User: How can a small protein grip a site where a strand's polar backbone needs hydrogen-bond partners, amid histidines, charged groups and nonpolar patches? The target is a cysteine-rich secretory protein family protein from Rhodobacterales, and the design is a 67-residue minibinder.

Target sequence: MSVKQIFLCGILCLAPAGLLQAEPMRDVVSMVNKLRAENGLHALNVSPQLEKAADLHASDMARRGVLTHTGSNGSTPAKRAKRAGYKFCTVAENVAAGQLSSAEVMQAWANSPGHRKNMLKPKARDIAVVRGPNNNWVMMLAAKRGTC

Starting binder: NGITILKIESYLFLIPEDEDDYEVQTTTYIYYRDENGKRRVKSTSRTVRRRGDDEDVEEEEDEEDLD

Predicted complex (target, then binder):
Amino acid sequence: MSVKQIFLCGILCLAPAGLLQAEPMRDVVSMVNKLRAENGLHALNVSPQLEKAADLHASDMARRGVLTHTGSNGSTPAKRAKRAGYKFCTVAENVAAGQLSSAEVMQAWANSPGHRKNMLKPKARDIAVVRGPNNNWVMMLAAKRGTC
Amino acid sequence: NGITILKIESYLFLIPEDEDDYEVQTTTYIYYRDENGKRRVKSTSRTVRRRGDDEDVEEEEDEEDLD
Repeated sequence: MSVKQIFLCGILCLAPAGLLQAEPMRDVVSMVNKLRAENGLHALNVSPQLEKAADLHASDMARRGVLTHTGSNGSTPAKRAKRAGYKFCTVAENVAAGQLSSAEVMQAWANSPGHRKNMLKPKARDIAVVRGPNNNWVMMLAAKRGTC
Repeated sequence: NGITILKIESYLFLIPEDEDDYEVQTTTYIYYRDENGKRRVKSTSRTVRRRGDDEDVEEEEDEEDLD
């Protein structure tokens, strides 16, 4: 029936990290910018504000053992970006769990039409990617208010 | 009775300049071996789209041979 029942908490709970914070993954950003160049799009810049938002969400998901776009405080990606000081006109988020390397997660996202569409949004200008302590991954893409 | 590997990915984007409009899709992949030892993947996707006061939910399932 639902994959939720096979998947509840067990996987994310089985790999407690020694750190509660996520790690920035600039190699994934480079892979995204390579994909964008191959598609005639401008490179994205790493945003410290988006890194902060992504870091907090990856750590939150790791503590809870879940994969979701909704934070434990009810926050959305938009609210997390705004709270980190990023004033956006558009924001997108890709998350993943279970992939064990930057290459694996990038391949998964690039081969998924919706995730790929987020990475190739022409209006996006800024990006952050982090890897959480339980091998959950958060990518945020955004453009600043007034640039859409 | 194979080994099951669970991988999940989900995306969200907001439609620009209209915070009431959005699209969220969550896709879950179960990688396993069937009774003949053949590698397979089952995917389940749920997509929610909001446009103004209208909200659409779409669900899809698929299964593919990997070998």

Model: The binder's first strand pairs with the target backbone at Val91, Glu93, Val95 and Ala97, and its side chains must suit the surface on either side. All structures and binding outcomes here are computed, not measured. Each variant mutates the template, meaning the best binder so far.

User: What happens with glutamate 9 to threonine and tyrosine 11 to threonine?

Model: Binder Glu9 rests against target His115, and Tyr11 covers target Gly114 and His115. The pair is expected to reduce affinity. No reliable bound arrangement emerges, so lost coverage by the shorter side chains is only a possible explanation.

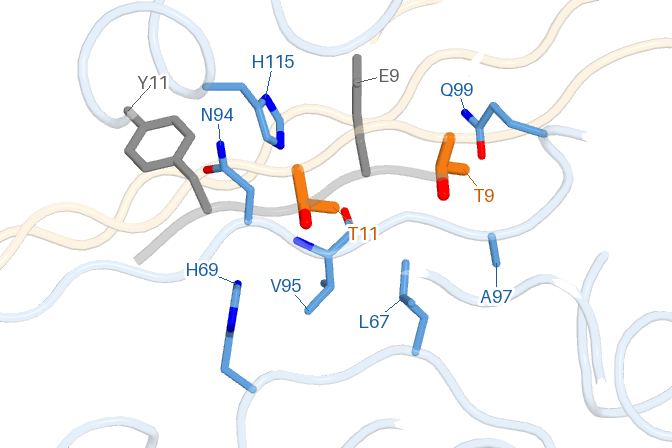
Threonines 9 and 11 overlaid on the earlier pose near target His69 and His115, with old side chains gray, new ones orange and target residues blue. In every panel, a dashed line is a polar contact in that particular model; the discussion ignores those that don't recur across predictions.

User: And glutamate 9 to histidine with tyrosine 11 to leucine?

Model: The same contacts with target Gly114 and His115 are at stake. This variant underperforms in silico. Its placement is uncertain, and neither mutation can be blamed alone.

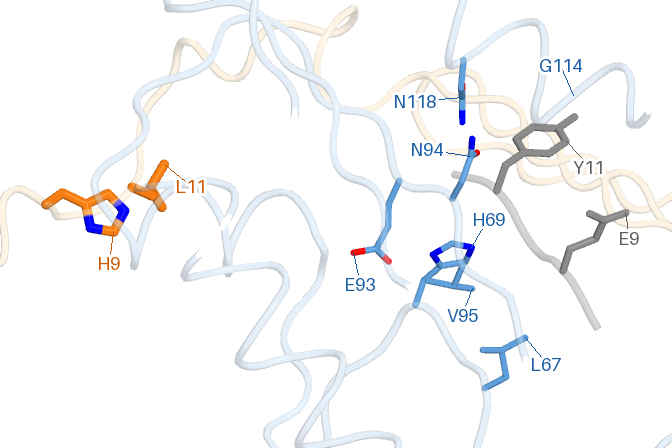
Histidine 9 and leucine 11 overlaid on the earlier pose near target His69, Val95 and Gly114.

User: What about leucine 12 to tyrosine?

Model: Binder Leu12 touches target His69 and Pro77, while its backbone bonds to target Glu93 and Asn118. The mutation is predicted to improve binding and enters the template. Tyr12 keeps those contacts and also lies against target Ala92 and Glu93, probably fitting this surface more fully.

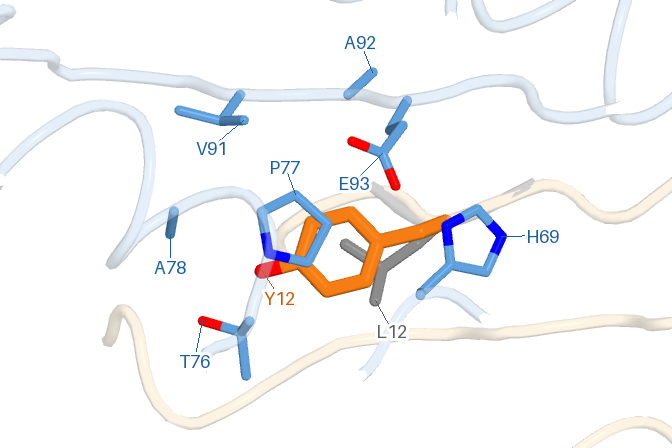
Leucine 12 to tyrosine, with target His69, Pro77, Ala92 and Glu93.

User: How does glutamate 9 to isoleucine fare with phenylalanine 13 to glutamate?

Model: Binder Glu9 meets target His115, and Phe13 leans on target Lys121. Together the mutations are predicted to impair binding. Ile9 adds target Ala96 and Ala108, and Glu13 forms salt bridges with target Lys117 and Lys121, while binder Val24 leaves target His69. Exposed charge pairs may not repay the loss of nonpolar packing, though the two effects are not separated.

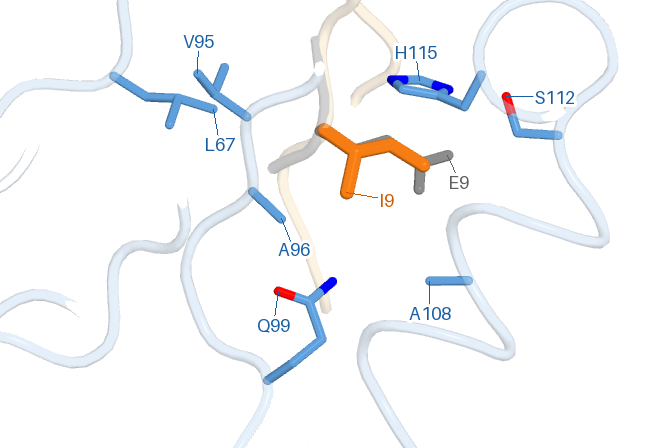
Glutamate 9 to isoleucine, with target Ala96, Ala108 and His115.

User: What does tyrosine 12 to threonine do?

Model: The binder's ring lies across target His69, Pro77, Ala92 and Glu93. Replacing it is expected to reduce affinity sharply. There is no dependable pose; perhaps a short, branched side chain cannot reach target His69 and Pro77.

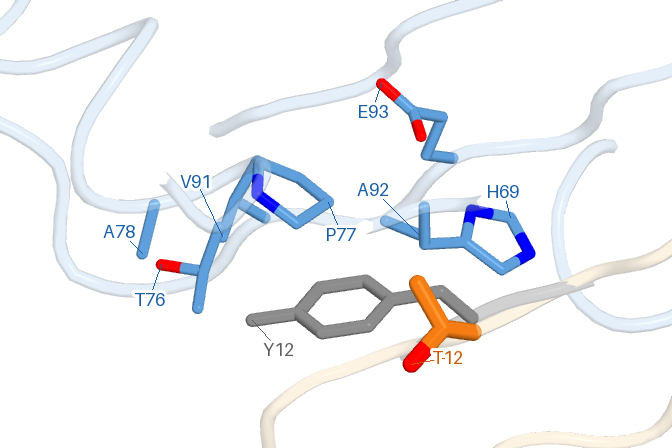
Tyrosine 12 to threonine, with target His69, Pro77 and Glu93.

User: And isoleucine 8 to leucine?

Model: Binder Ile8 sits against target Leu67 and pairs its backbone with target Ala97. In silico, the variant underperforms by a wide margin. No clear pose explains why, although isoleucine's branching next to the backbone generally suits strands better.

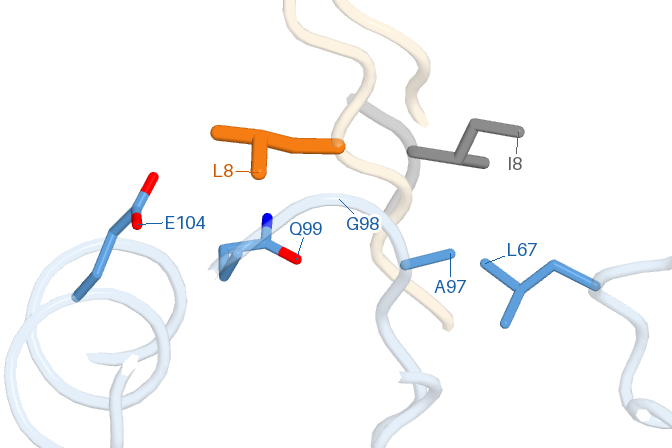
Isoleucine 8 to leucine, overlaid on the earlier pose near target Leu67 and Ala97.

User: What about tyrosine 12 to arginine?

Model: Binder Tyr12 again starts against target His69, Pro77, Ala92 and Glu93. Arginine is predicted to impair binding severely. The binder cannot be placed with confidence; a long, positively charged side chain may fit poorly here.

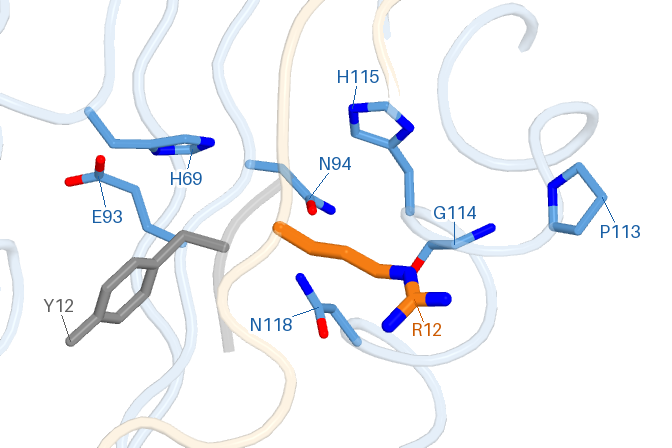
Tyrosine 12 to arginine, with target His69, Glu93 and Asn118.

User: What comes of tyrosine 11 to tryptophan plus phenylalanine 13 to tyrosine?

Model: Binder Tyr11 covers target Gly114 and His115, and Phe13 touches target Lys121. This combination is expected to enhance affinity and becomes the template. Both new rings keep those contacts, and Tyr13 adds target Ala92. Binder Tyr29 now reaches target His115, Glu9 turns toward target Gln99, and Lys7 loses its salt bridge to target Glu104. A broader ring may better cover the surface that glycine leaves open, but the credit belongs to the pair.

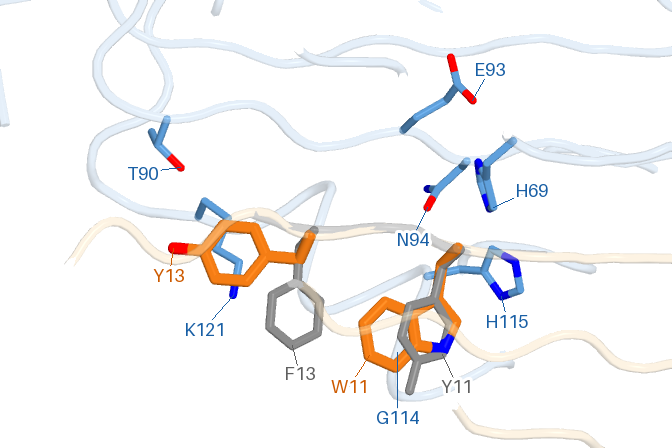
Tryptophan 11 and tyrosine 13, with target Gly114, His115 and Lys121.

User: And serine 10 to histidine?

Model: Binder Ser10 hydrogen-bonds to target His69, with backbone bonds to target Val95 and His115. The variant greatly underperforms in silico. It has no trustworthy pose, possibly because a ring is too bulky in the middle of the paired strand.

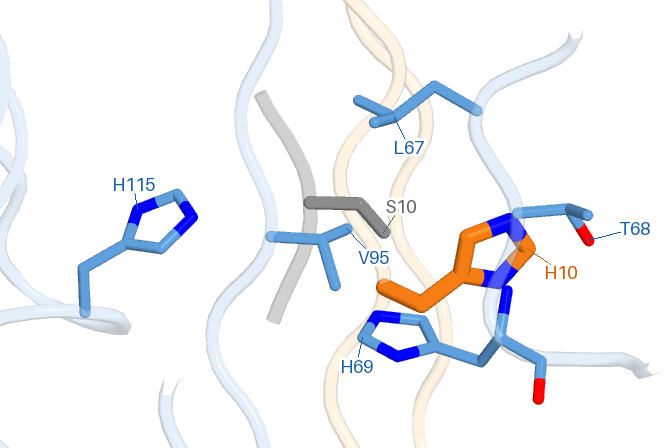
Serine 10 to histidine, overlaid on the earlier pose near target His69 and Val95.

User: How about tryptophan 11 to aspartate?

Model: Binder Trp11 lies over target Gly114 and His115, and its backbone bonds to target His69 and His115. Aspartate is expected to reduce affinity substantially. The binder shifts, and residue 11 retains only the bond to His69. A small, charged group probably cannot replace the ring's packing.

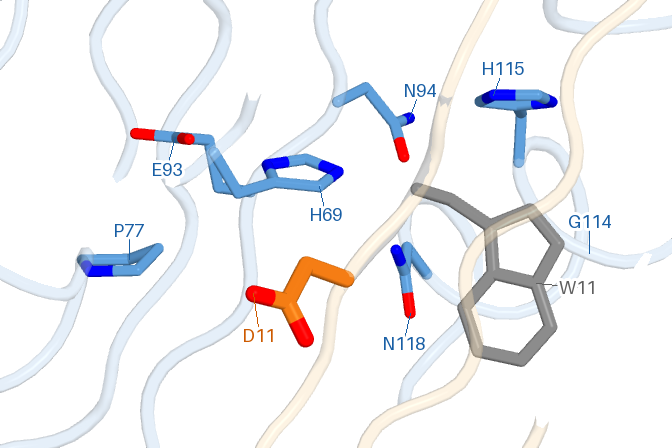
Tryptophan 11 to aspartate, with target His69, Gly114 and His115.

User: What if tyrosine 12 to phenylalanine accompanies tyrosine 29 to phenylalanine?

Model: Binder Tyr12 contacts target His69, Pro77 and Glu93, while Tyr29, on the second strand, contacts target His115. Removing both hydroxyls is predicted to impair binding. The rings keep the same partners, so the contacts do not explain it.

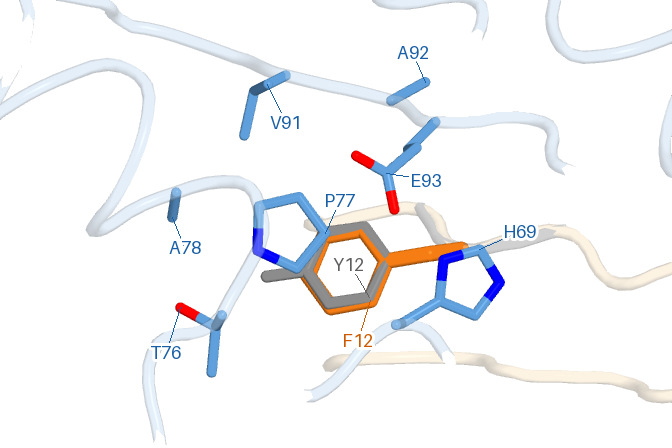
Tyrosine 12 to phenylalanine, with target His69, Pro77 and Glu93.

User: And threonine 26 to serine?

Model: Thr26, on the binder's second strand, only grazes target His69. Serine underperforms heavily in silico. It makes no lasting target contact, although binder Lys7 and Glu19 gain salt bridges to target Glu104 and Arg145, respectively. The interface offers little explanation; threonine may help support the binder's own sheet.

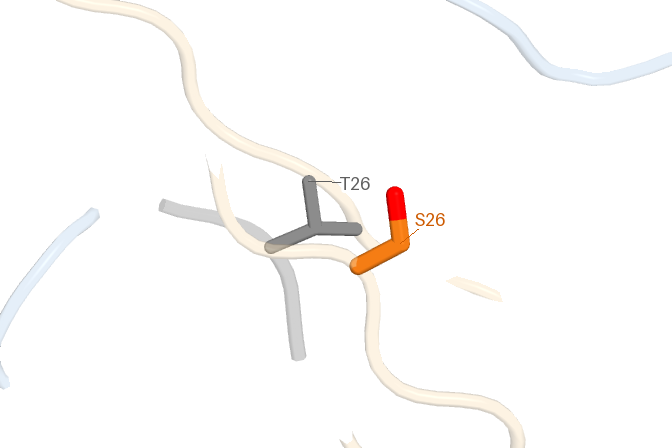
Threonine 26 to serine, with the old binder overlaid on the new pose and no target residue near enough to draw.

User: What about glutamate 9 to isoleucine with isoleucine 15 to glutamate?

Model: Binder Glu9 hydrogen-bonds to target Gln99, and Ile15 has no consistent target partner. These mutations are expected to reduce affinity. Ile9 reaches target Ala96, Trp109 and His115, Glu15 stays unengaged, and binder Tyr29 loses target His115. The cost could lie in that loss or in glutamate's weaker preference for strands.

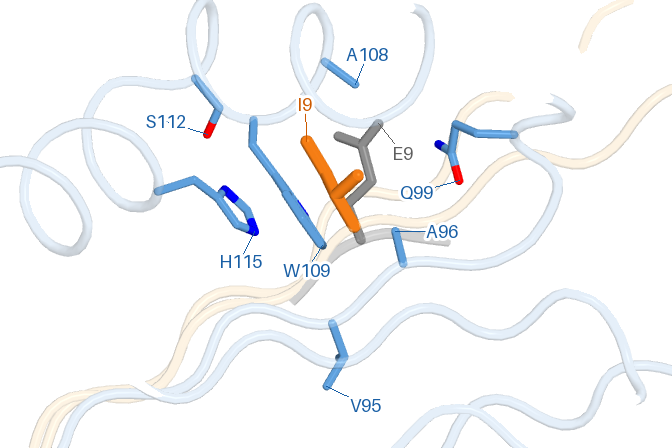
Glutamate 9 to isoleucine, with target Ala96, Trp109 and His115.

User: And glutamate 9 to methionine?

Model: This replaces the same hydrogen-bond partner of target Gln99. The variant outperforms the template in silico and takes its place. Met9 settles against target Ala108 and His115, suggesting that a flexible, nonpolar chain suits this patch. Isoleucine reaches the patch too, so either its shape or its companion mutations may account for the difference.

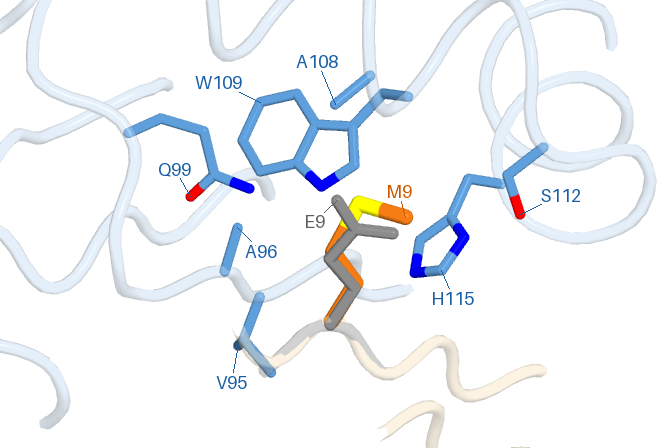
Glutamate 9 to methionine, with target Gln99, Ala108 and His115.

User: What follows from tyrosine 12 to glutamate and tyrosine 13 to isoleucine?

Model: In the template, Tyr12 touches target His69, Pro77 and Glu93, and Tyr13 touches target Lys121. The pair is predicted to improve binding and is carried forward. Glu12 keeps the backbone bonds and still meets His69 and Pro77, Ile13 contacts target Ala92 and Lys121, and binder Pro16 gains target Cys148. Glutamate's methylenes may supply enough packing while isoleucine steadies the strand, but neither is tested alone.

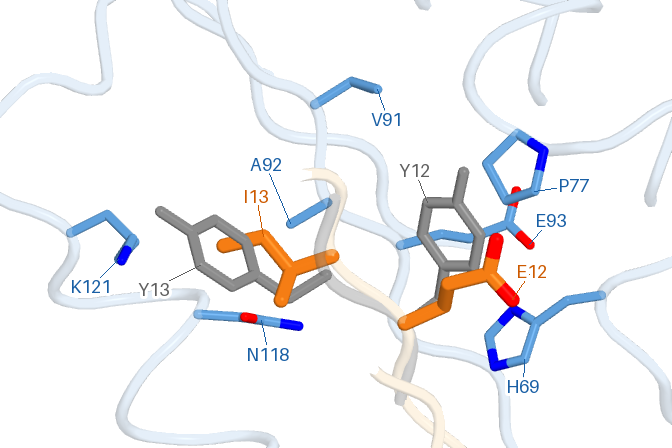
Glutamate 12 and isoleucine 13, with target His69, Pro77, Ala92 and Lys121.

User: How about serine 10 to threonine with tryptophan 11 to leucine?

Model: Binder Ser10 bonds to target His69, and Trp11 covers target Gly114 and His115. The changes are expected to reduce affinity greatly. Those contacts persist, and Thr10 even adds packing against target Val95, so the cause is unclear. Crowding at position 10 or thinner coverage at 11 could contribute.

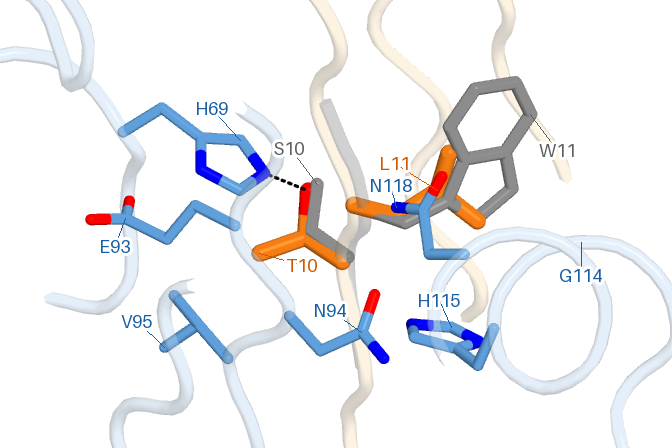
Threonine 10 and leucine 11, with target His69, Val95, Gly114 and His115.

User: And isoleucine 8 to leucine with tryptophan 11 to asparagine?

Model: Binder Ile8 touches target Leu67, while Trp11 rests on target Gly114 and His115. This variant underperforms in silico. Both replacements keep those partners, which suggests that touching the same residues does not guarantee an equally good fit.

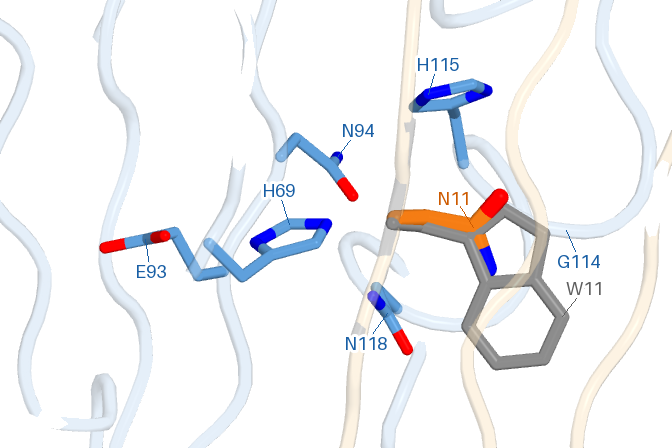
Tryptophan 11 to asparagine, with target His69, Gly114 and His115.

User: Which design is best overall?

Model: The template carrying Met9, Trp11, Glu12 and Ile13. It far outperforms the starting binder in silico, and its interface is predicted with confidence.

Final binder: NGITILKIMSWEILIPEDEDDYEVQTTTYIYYRDENGKRRVKSTSRTVRRRGDDEDVEEEEDEEDLD

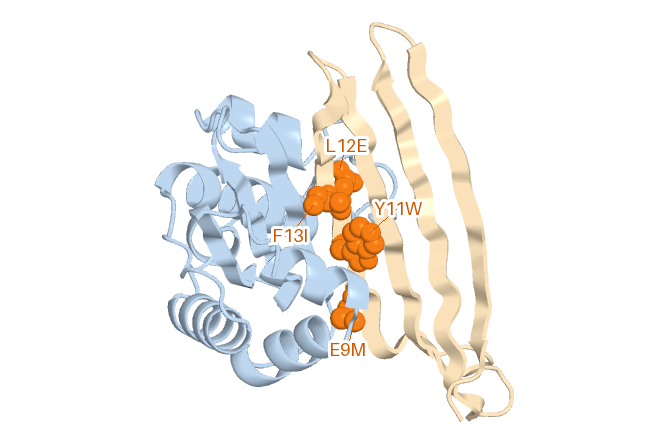
The whole final complex, with the target pale blue, the binder pale orange and side chains that differ from the start as orange spheres.

User: What does this target want from a binder?

Model: The predictions favor a strand, binder positions 8 to 14, paired with the target backbone from Val91 to Ala97. They favor isoleucine at 8 against target Leu67, flexible, nonpolar methionine at 9 by target Ala96, Ala108 and His115, a small serine at 10 bonding to target His69, and a broad aromatic ring at 11 over target Gly114 and His115.

Position 12 does best reaching target His69 and Pro77, as tyrosine or as glutamate alongside a nonpolar isoleucine at 13, which meets target Ala92 and Lys121. Binder Leu14 and Pro16 extend the modelled interface to target Phe88 and Cys148, and the preferred second strand retains Thr26 and Tyr29.

The predictions argue against leucine at 8, bulk at 10, small or nonaromatic residues at 11, threonine or arginine at 12, and serine at 26, though some of that evidence comes from paired mutations. Extra salt bridges alone do not ensure better predicted binding.